Engineer: The target is a single-stranded DNA-binding protein from Bacilli. Its site combines strands, loops and helices, and the binder is a 65-residue minibinder.

The target sequence, possibly one domain of the protein: MFIATDNQFTARGRLVDSPQINISEKTGNAIVSITLAQEHPFKKNEAGERESVFIKYTAIDTKNNPIASRIAEYVTKGSLVSLIGYHDSYFKENSEGKKEYFEVKRISTFRNEESKEKTMERRTKA

The starting binder: GLLKFDDPEERARVRNRLMLAGYRMMERAQRRARARGASPADVERLQDRMQRALKAFMHLAFNGQ

Here is the predicted structure of the unmutated complex.
Amino acid sequence: MFIATDNQFTARGRLVDSPQINISEKTGNAIVSITLAQEHPFKKNEAGERESVFIKYTAIDTKNNPIASRIAEYVTKGSLVSLIGYHDSYFKENSEGKKEYFEVKRISTFRNEESKEKTMERRTKA
Amino acid sequence: GLLKFDDPEERARVRNRLMLAGYRMMERAQRRARARGASPADVERLQDRMQRALKAFMHLAFNGQ
């Protein structure tokens, strides 16, 4: 159970592709990015089905929370997951020397909403 | 690459497993070096050397992944 904060998101969706873990050359921390297919809360396509939106989330291991390593180990393509996280920002200087700010959605915790067996059964039937 | 996969998901799973193993090996080696009194600079050099070795191995195994 998470303590609510002013800077928190929740999300639920299915992974578009398998997670890909990497190691930061600067810090040596494990990093992973995932993209979830999520249902748009309002928009529907011509068939009357809710439109899909695709949103990227990132995770970085810390000494007290190996979240990226756990995602890479337990989450696969097609997994239905729930996420809790926070919005973060960073900047880069552009060619004119001005700071450009970028947002990233960082994962604090996740939960598989179905068993690995059920996820694999769904992929086999497809 | 030296490793061949028919299933892209199997490729991803094996890649992740190998990366995690390498990451854990590096953490253990650094911890042991610090416990033996290695300087921060020596630990950093060890980490750099191990990261480069892991990168080279992953490139050879997965053809530049």

Analyst: Every structure here is predicted, and every verdict on binding is computed from those structures, with nothing measured. Each candidate is compared with the working design, meaning the best so far.

Engineer: I only have budget for substitutions predicted to improve binding. Does M19I qualify?

Analyst: It doesn't; predicted binding falls sharply. M19, on the binder's first helix, rests against target I21, N22 and I23. With isoleucine there is no reliable pose, so a poorer fit of the branched side chain in this starting design is only a guess.

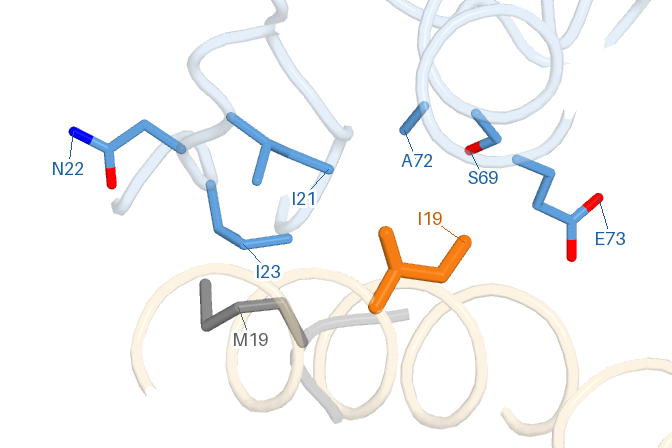
M19I beside target I21, N22 and I23, with the old side chain gray, the new one orange and target residues blue. Each close-up shows one of several predicted models, with close polar atoms joined by dashes; a bond that most other predictions lack is treated as absent in the text.

Engineer: Could Y23D boost predicted affinity?

Analyst: No, it likely reduces binding greatly. Binder Y23, also on the first helix, covers target I23, N29 and A30. The aspartate candidate cannot be placed with confidence, plausibly because a small charged group cannot replace the ring's surface.

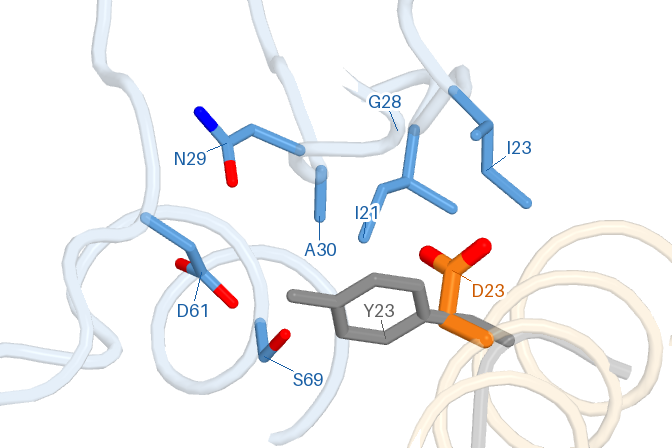
Y23D laid onto the earlier design's pose, near target I23, N29 and A30.

Engineer: Can you tell me whether M19E damages the interface?

Analyst: Yes, predicted binding suffers badly, and no dependable pose emerges. Glutamate would put a charge where methionine meets target I21 and I23, probably a costly place to shed its water.

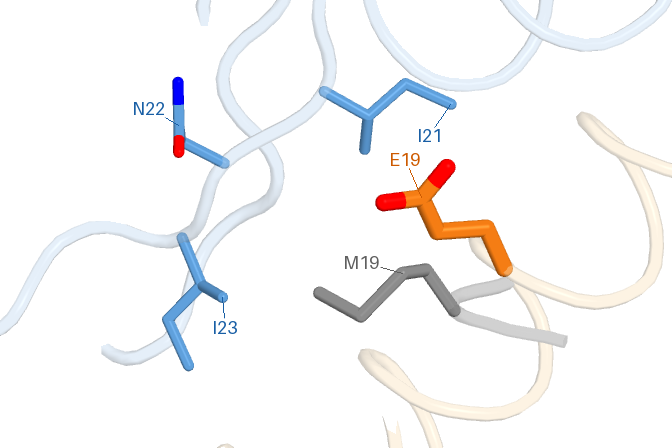
M19E with target I21, N22 and I23.

Engineer: My colleague expects Q51L to bind more poorly than the working design. Do you agree?

Analyst: No, it is predicted to bind far more strongly. Q51, on the binder's second helix, only grazes target I23, S24, E25 and G28. Leucine settles against I23 and E25, apparently extending the hydrophobic interface, although binder M26 loses its contact with target I23. Q51L enters the working design.

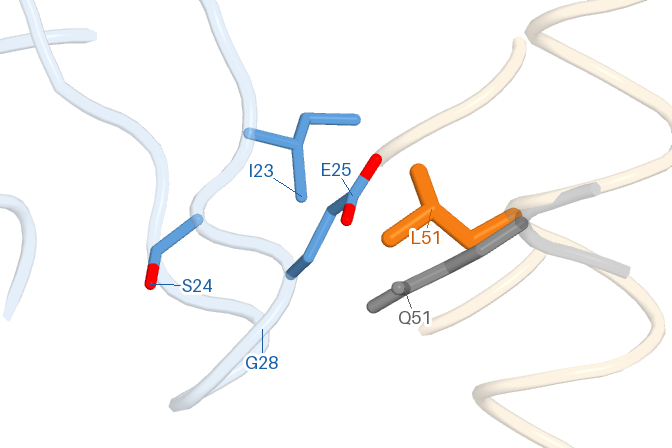
Q51L with target I23, S24, E25 and G28.

Engineer: Is the L20D candidate predicted to be a stronger binder?

Analyst: No, the prediction is far weaker. L20, on the binder's first helix, nestles among target I21, S69, A72 and E73. Aspartate yields no trustworthy pose; it presumably sacrifices nonpolar packing while bringing negative charge near E73.

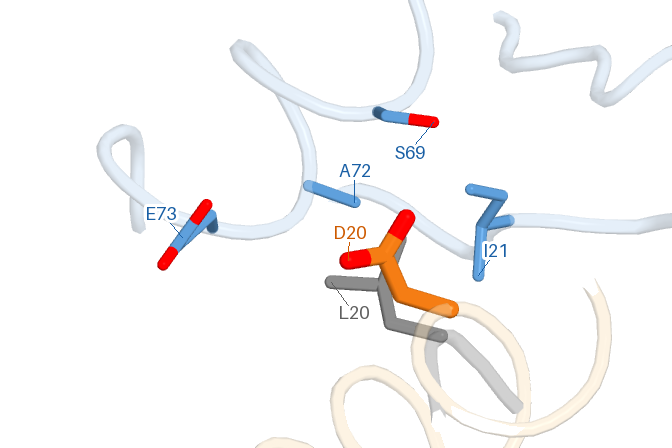
L20D laid onto the earlier design's pose, near target I21, S69, A72 and E73.

Engineer: Does A12R qualify for my budget?

Analyst: It doesn't; computed binding drops steeply. A12, on the binder's first helix, just brushes target S18. Arginine may be too bulky for that space, but the candidate has no reliable placement to confirm it.

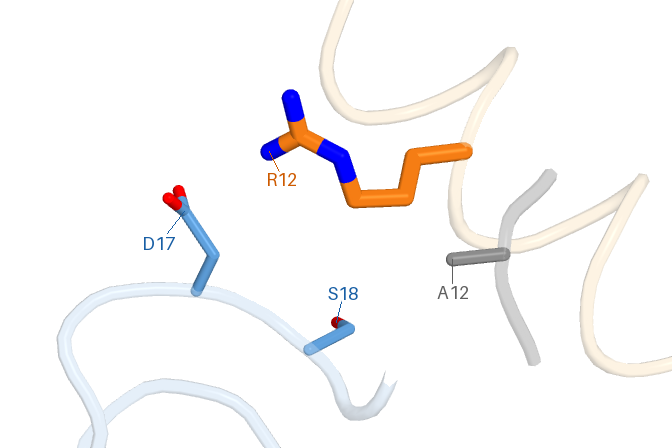
A12R with target D17 and S18.

Engineer: Could R17A raise the expected affinity?

Analyst: No, predicted binding stays level. Neither arginine nor alanine at this first-helix position keeps a lasting contact with the target, which may explain the indifference. The working design retains R17.

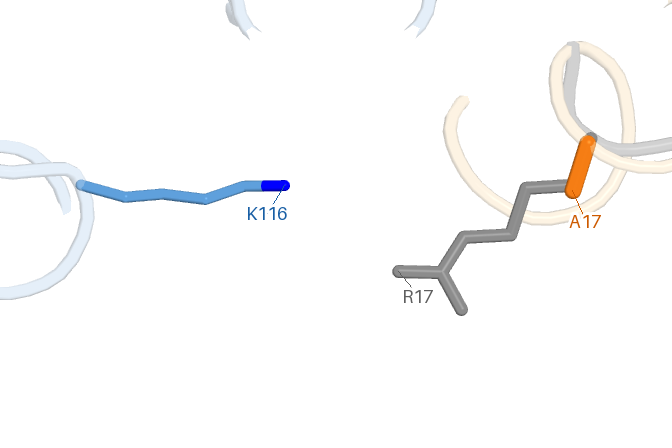
R17A with target K116.

Engineer: Does E44K damage the interface?

Analyst: No, it is predicted to benefit binding. E44, on the binder's second helix, has no stable partner, whereas lysine hydrogen-bonds to the backbone of target loop residues E25 and K26. Its amine can donate to carbonyl oxygens as a carboxylate cannot, which probably helps. Binder M26 and Q47 also gain contact with target G28, while binder L51 loses target E25. E44K is carried forward.

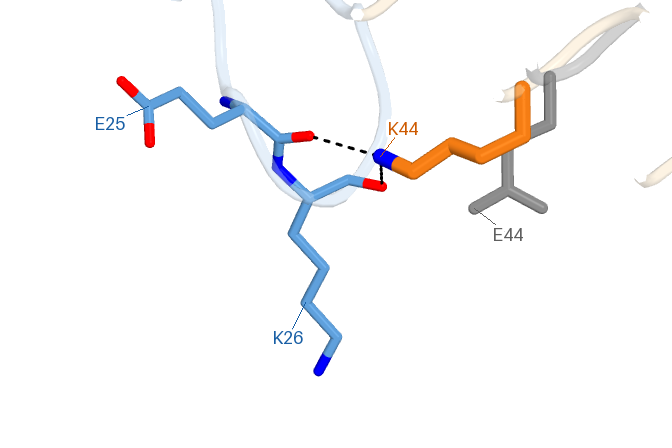
E44K with target E25 and K26.

Engineer: My colleague expects R15T to weaken binding. Is that so?

Analyst: Yes, the prediction agrees with your colleague. R15, on the binder's first helix, hydrogen-bonds to target N22 and the backbone of target I21. Threonine, probably too short to reach, keeps neither bond. Binder E9 also loses a hydrogen bond to target S18, and binder M19 its contact with N22.

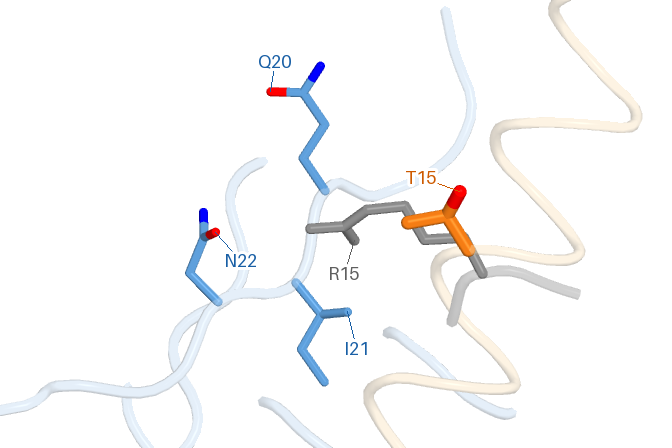
R15T with target Q20, I21 and N22.

Engineer: Is R15K modelled as stronger than the working design?

Analyst: No, it is modelled as weaker. Lysine keeps the charge but holds no steady contact, suggesting that arginine's reach and multiple hydrogen-bond donors matter. Binder L51 regains target E25, but hydrogen bonds disappear between binder E9 and target S18, and between binder N16 and the target I21 backbone.

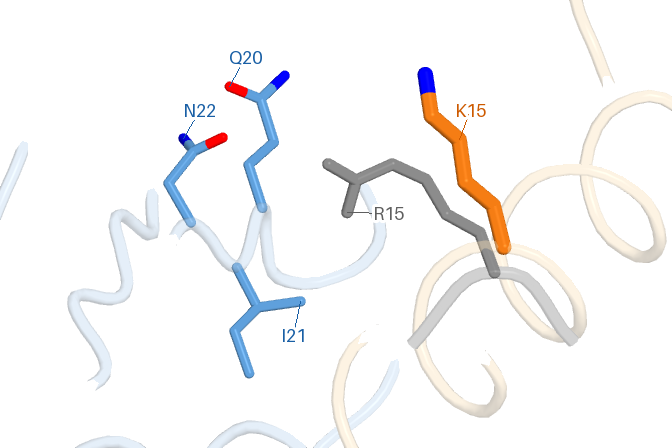
R15K with target Q20, I21 and N22.

Engineer: Does Y23H earn a place in the budget?

Analyst: It doesn't; predicted binding is flat. By now the tyrosine also hydrogen-bonds to target D61 and the A30 backbone. Histidine gives up those bonds and the N29 contact, but still lies against target I23 and A30 and bonds to the G28 backbone. Binder M26 shifts from target G28 to I23, and binder L51 picks up target E25. Another ring seems able to serve here, though Y23 stays.

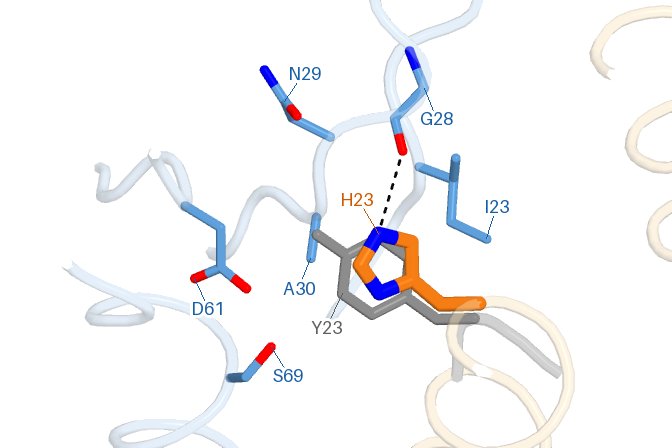
Y23H with target I23, G28, N29, A30 and D61.

Engineer: Could M19Q boost modelled binding?

Analyst: No, it is expected to reduce it. Glutamine touches target I21 but lets go of N22 and I23, and binder Y23 loses its bond to the target A30 backbone. Since glutamine is about as long as methionine, its polarity is the likely problem.

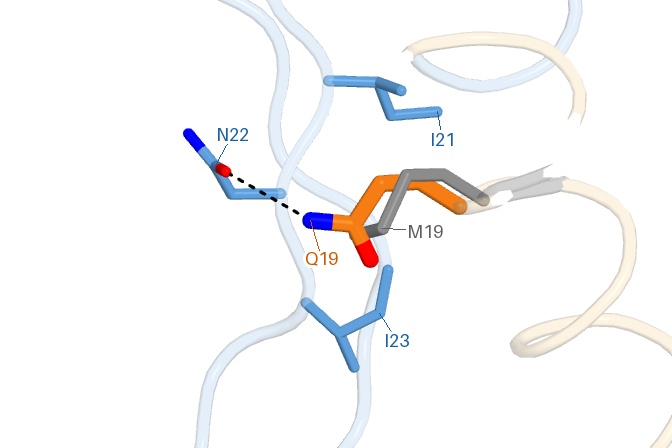
M19Q with target I21, N22 and I23.

Engineer: Does M19I damage the interface now that Q51L and E44K are present?

Analyst: No, predicted binding holds. Isoleucine meets target I21 and I23, though not N22. Binder E9 loses a salt bridge to target K77, and binder N16 its bond to the target I21 backbone. The same substitution is very costly in the starting design, so the added second-helix contacts may make this position more forgiving. With no gain, M19 stays.

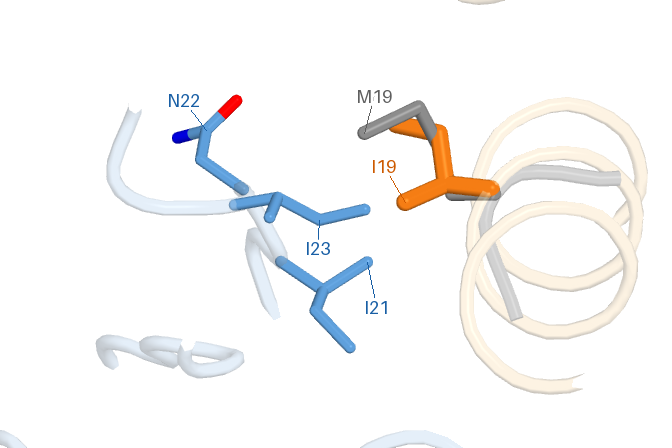
M19I with target I21, N22 and I23.

Engineer: My colleague predicts poorer binding for N16W. What is your opinion?

Analyst: The prediction agrees, by a wide margin. N16, on the binder's first helix, sits against target I21 and hydrogen-bonds to the backbone of target P19 and I21. Tryptophan leaves the pose uncertain, perhaps because its large, rigid ring cannot fit so close to the target.

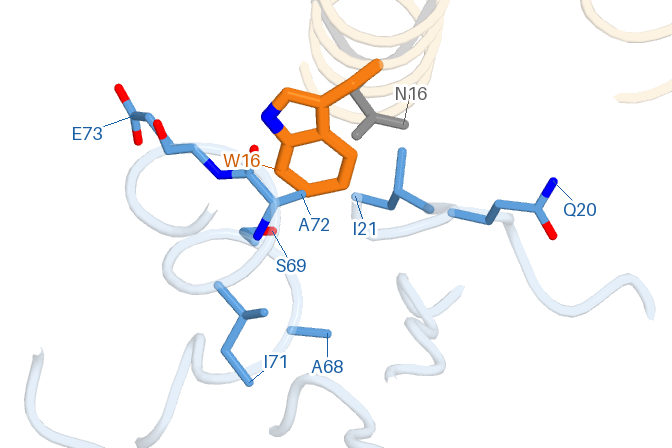
N16W laid onto the earlier design's pose, near target Q20, I21, S69 and A72.

Engineer: Is the E27K candidate expected to bind more strongly?

Analyst: Yes, stronger in the prediction. E27, on the binder's first helix, makes no persistent contact. Lysine hydrogen-bonds to target N29 and the G28 backbone, so a long donor again seems to find acceptors. Binder Y23 gains packing against target D61, while binder M19 loses target N22 and binder K44 loses its bond to target K26. E27K joins the working design.

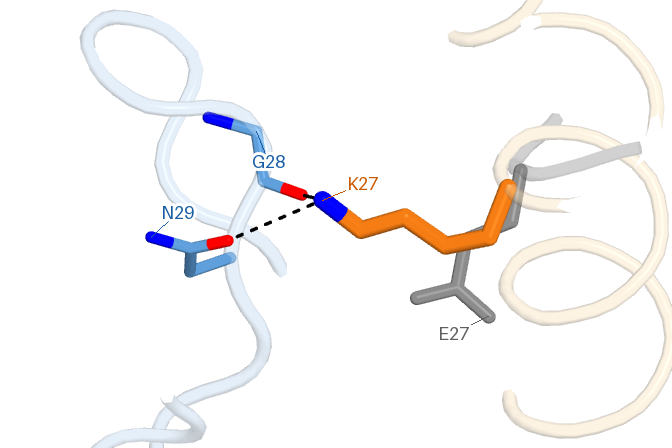
E27K with target G28 and N29.

Engineer: Does L20H qualify as a predicted improvement?

Analyst: It doesn't; computed binding goes far down. Histidine keeps target I21 and A72 but loses S69 and E73. The salt bridge from binder R24 to target E73 also goes, as do binder Y23's packing against target D61 and its bond to the A30 backbone. A polar ring appears to fit this patch poorly and unsettle its neighbours.

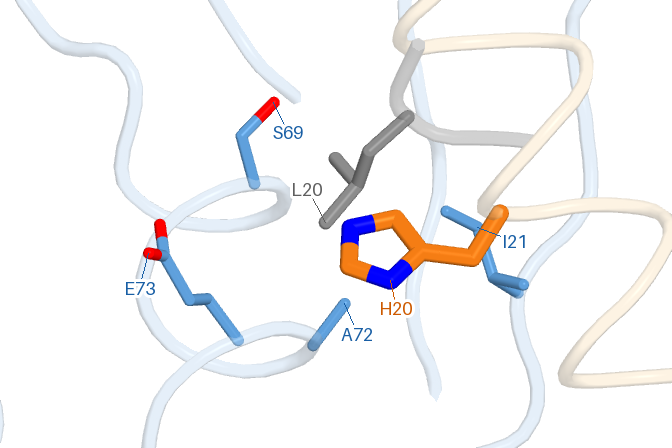
L20H with target I21, S69, A72 and E73.

Engineer: Could N16M lift predicted affinity?

Analyst: No, it likely stays level. Methionine trades asparagine's backbone bonds for packing against target P19, I21 and A72. Binder R15 loses both hydrogen bonds, binder L20 loses target I21, and binder E9 comes near the like-charged target D17. The flexible side chain's packing may offset those costs, but N16 stays.

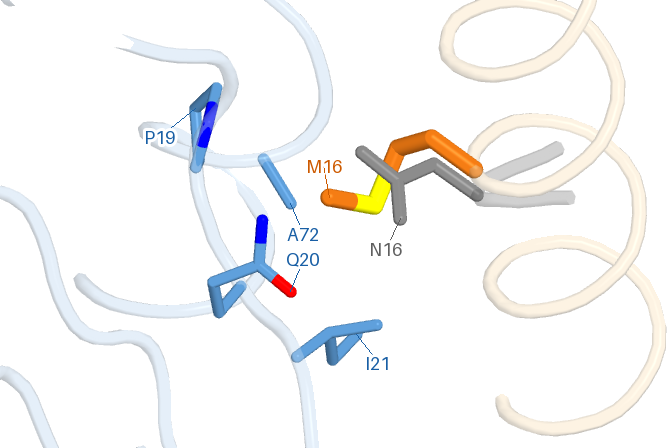
N16M with target P19, Q20, I21 and A72.

Engineer: Would E9W harm the interface?

Analyst: No, binding is expected to hold. E9, on the binder's first helix, hydrogen-bonds to target S18, leans on K77 and R123, and forms a salt bridge with R123. Tryptophan keeps only the packing, and binder K55 loses its salt bridge to target E25. The charge at position 9 seems dispensable, although E9 is retained.

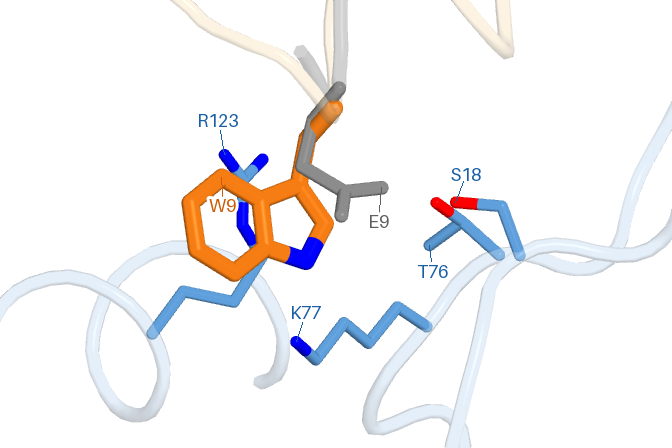
E9W with target S18, K77 and R123.

Engineer: My colleague expects K44R to bind more poorly. Is that true?

Analyst: No, predicted binding is comparable. Arginine makes the same hydrogen bond to the target E25 backbone as lysine, so either donor appears adequate. Binder K55's salt bridge to that residue is lost without evident cost. K44 stays.

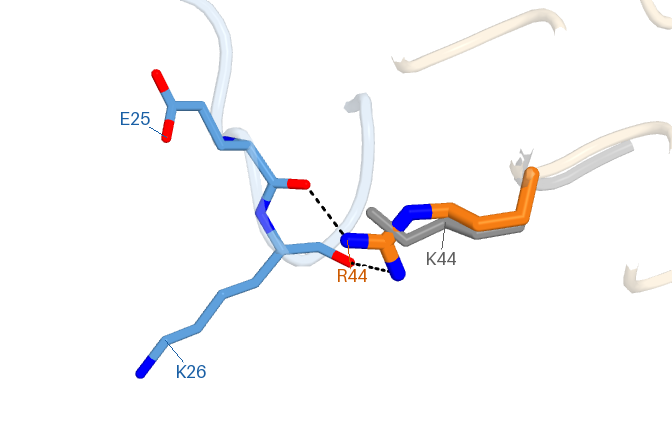
K44R with target E25 and K26.

Engineer: Which design is best overall?

Analyst: The one carrying Q51L, E44K and E27K. It is predicted to bind far better than the start, and its interface is modelled with confidence.

Its sequence: GLLKFDDPEERARVRNRLMLAGYRMMKRAQRRARARGASPADVKRLQDRMLRALKAFMHLAFNGQ

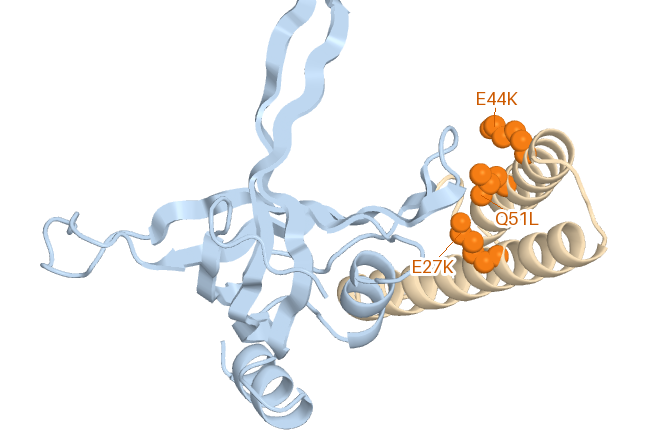
The final complex, with the target pale blue, the binder pale orange and the side chains from E27K, E44K and Q51L as orange spheres.

Engineer: So what does this target want from a binder?

Analyst: The predictions favor a nonpolar centre over target I21 and I23, reaching to A72. On the binder, that means leucine at 20 and 51, methionine at 19, and a ring at 23, either tyrosine or histidine. Isoleucine at 19 is tolerated only in the improved background.

Around that centre they favor hydrogen-bond donors that reach the target's backbone: arginine at binder position 15, lysine at 27, and lysine or arginine at 44. Position 16 accepts asparagine or flexible methionine, while tryptophan at 9 and alanine at 17 make little difference.

They disfavor acidic or polar replacements at binder positions 19 and 20, aspartate at 23, threonine or lysine at 15, and the bulk of arginine at 12 or tryptophan at 16.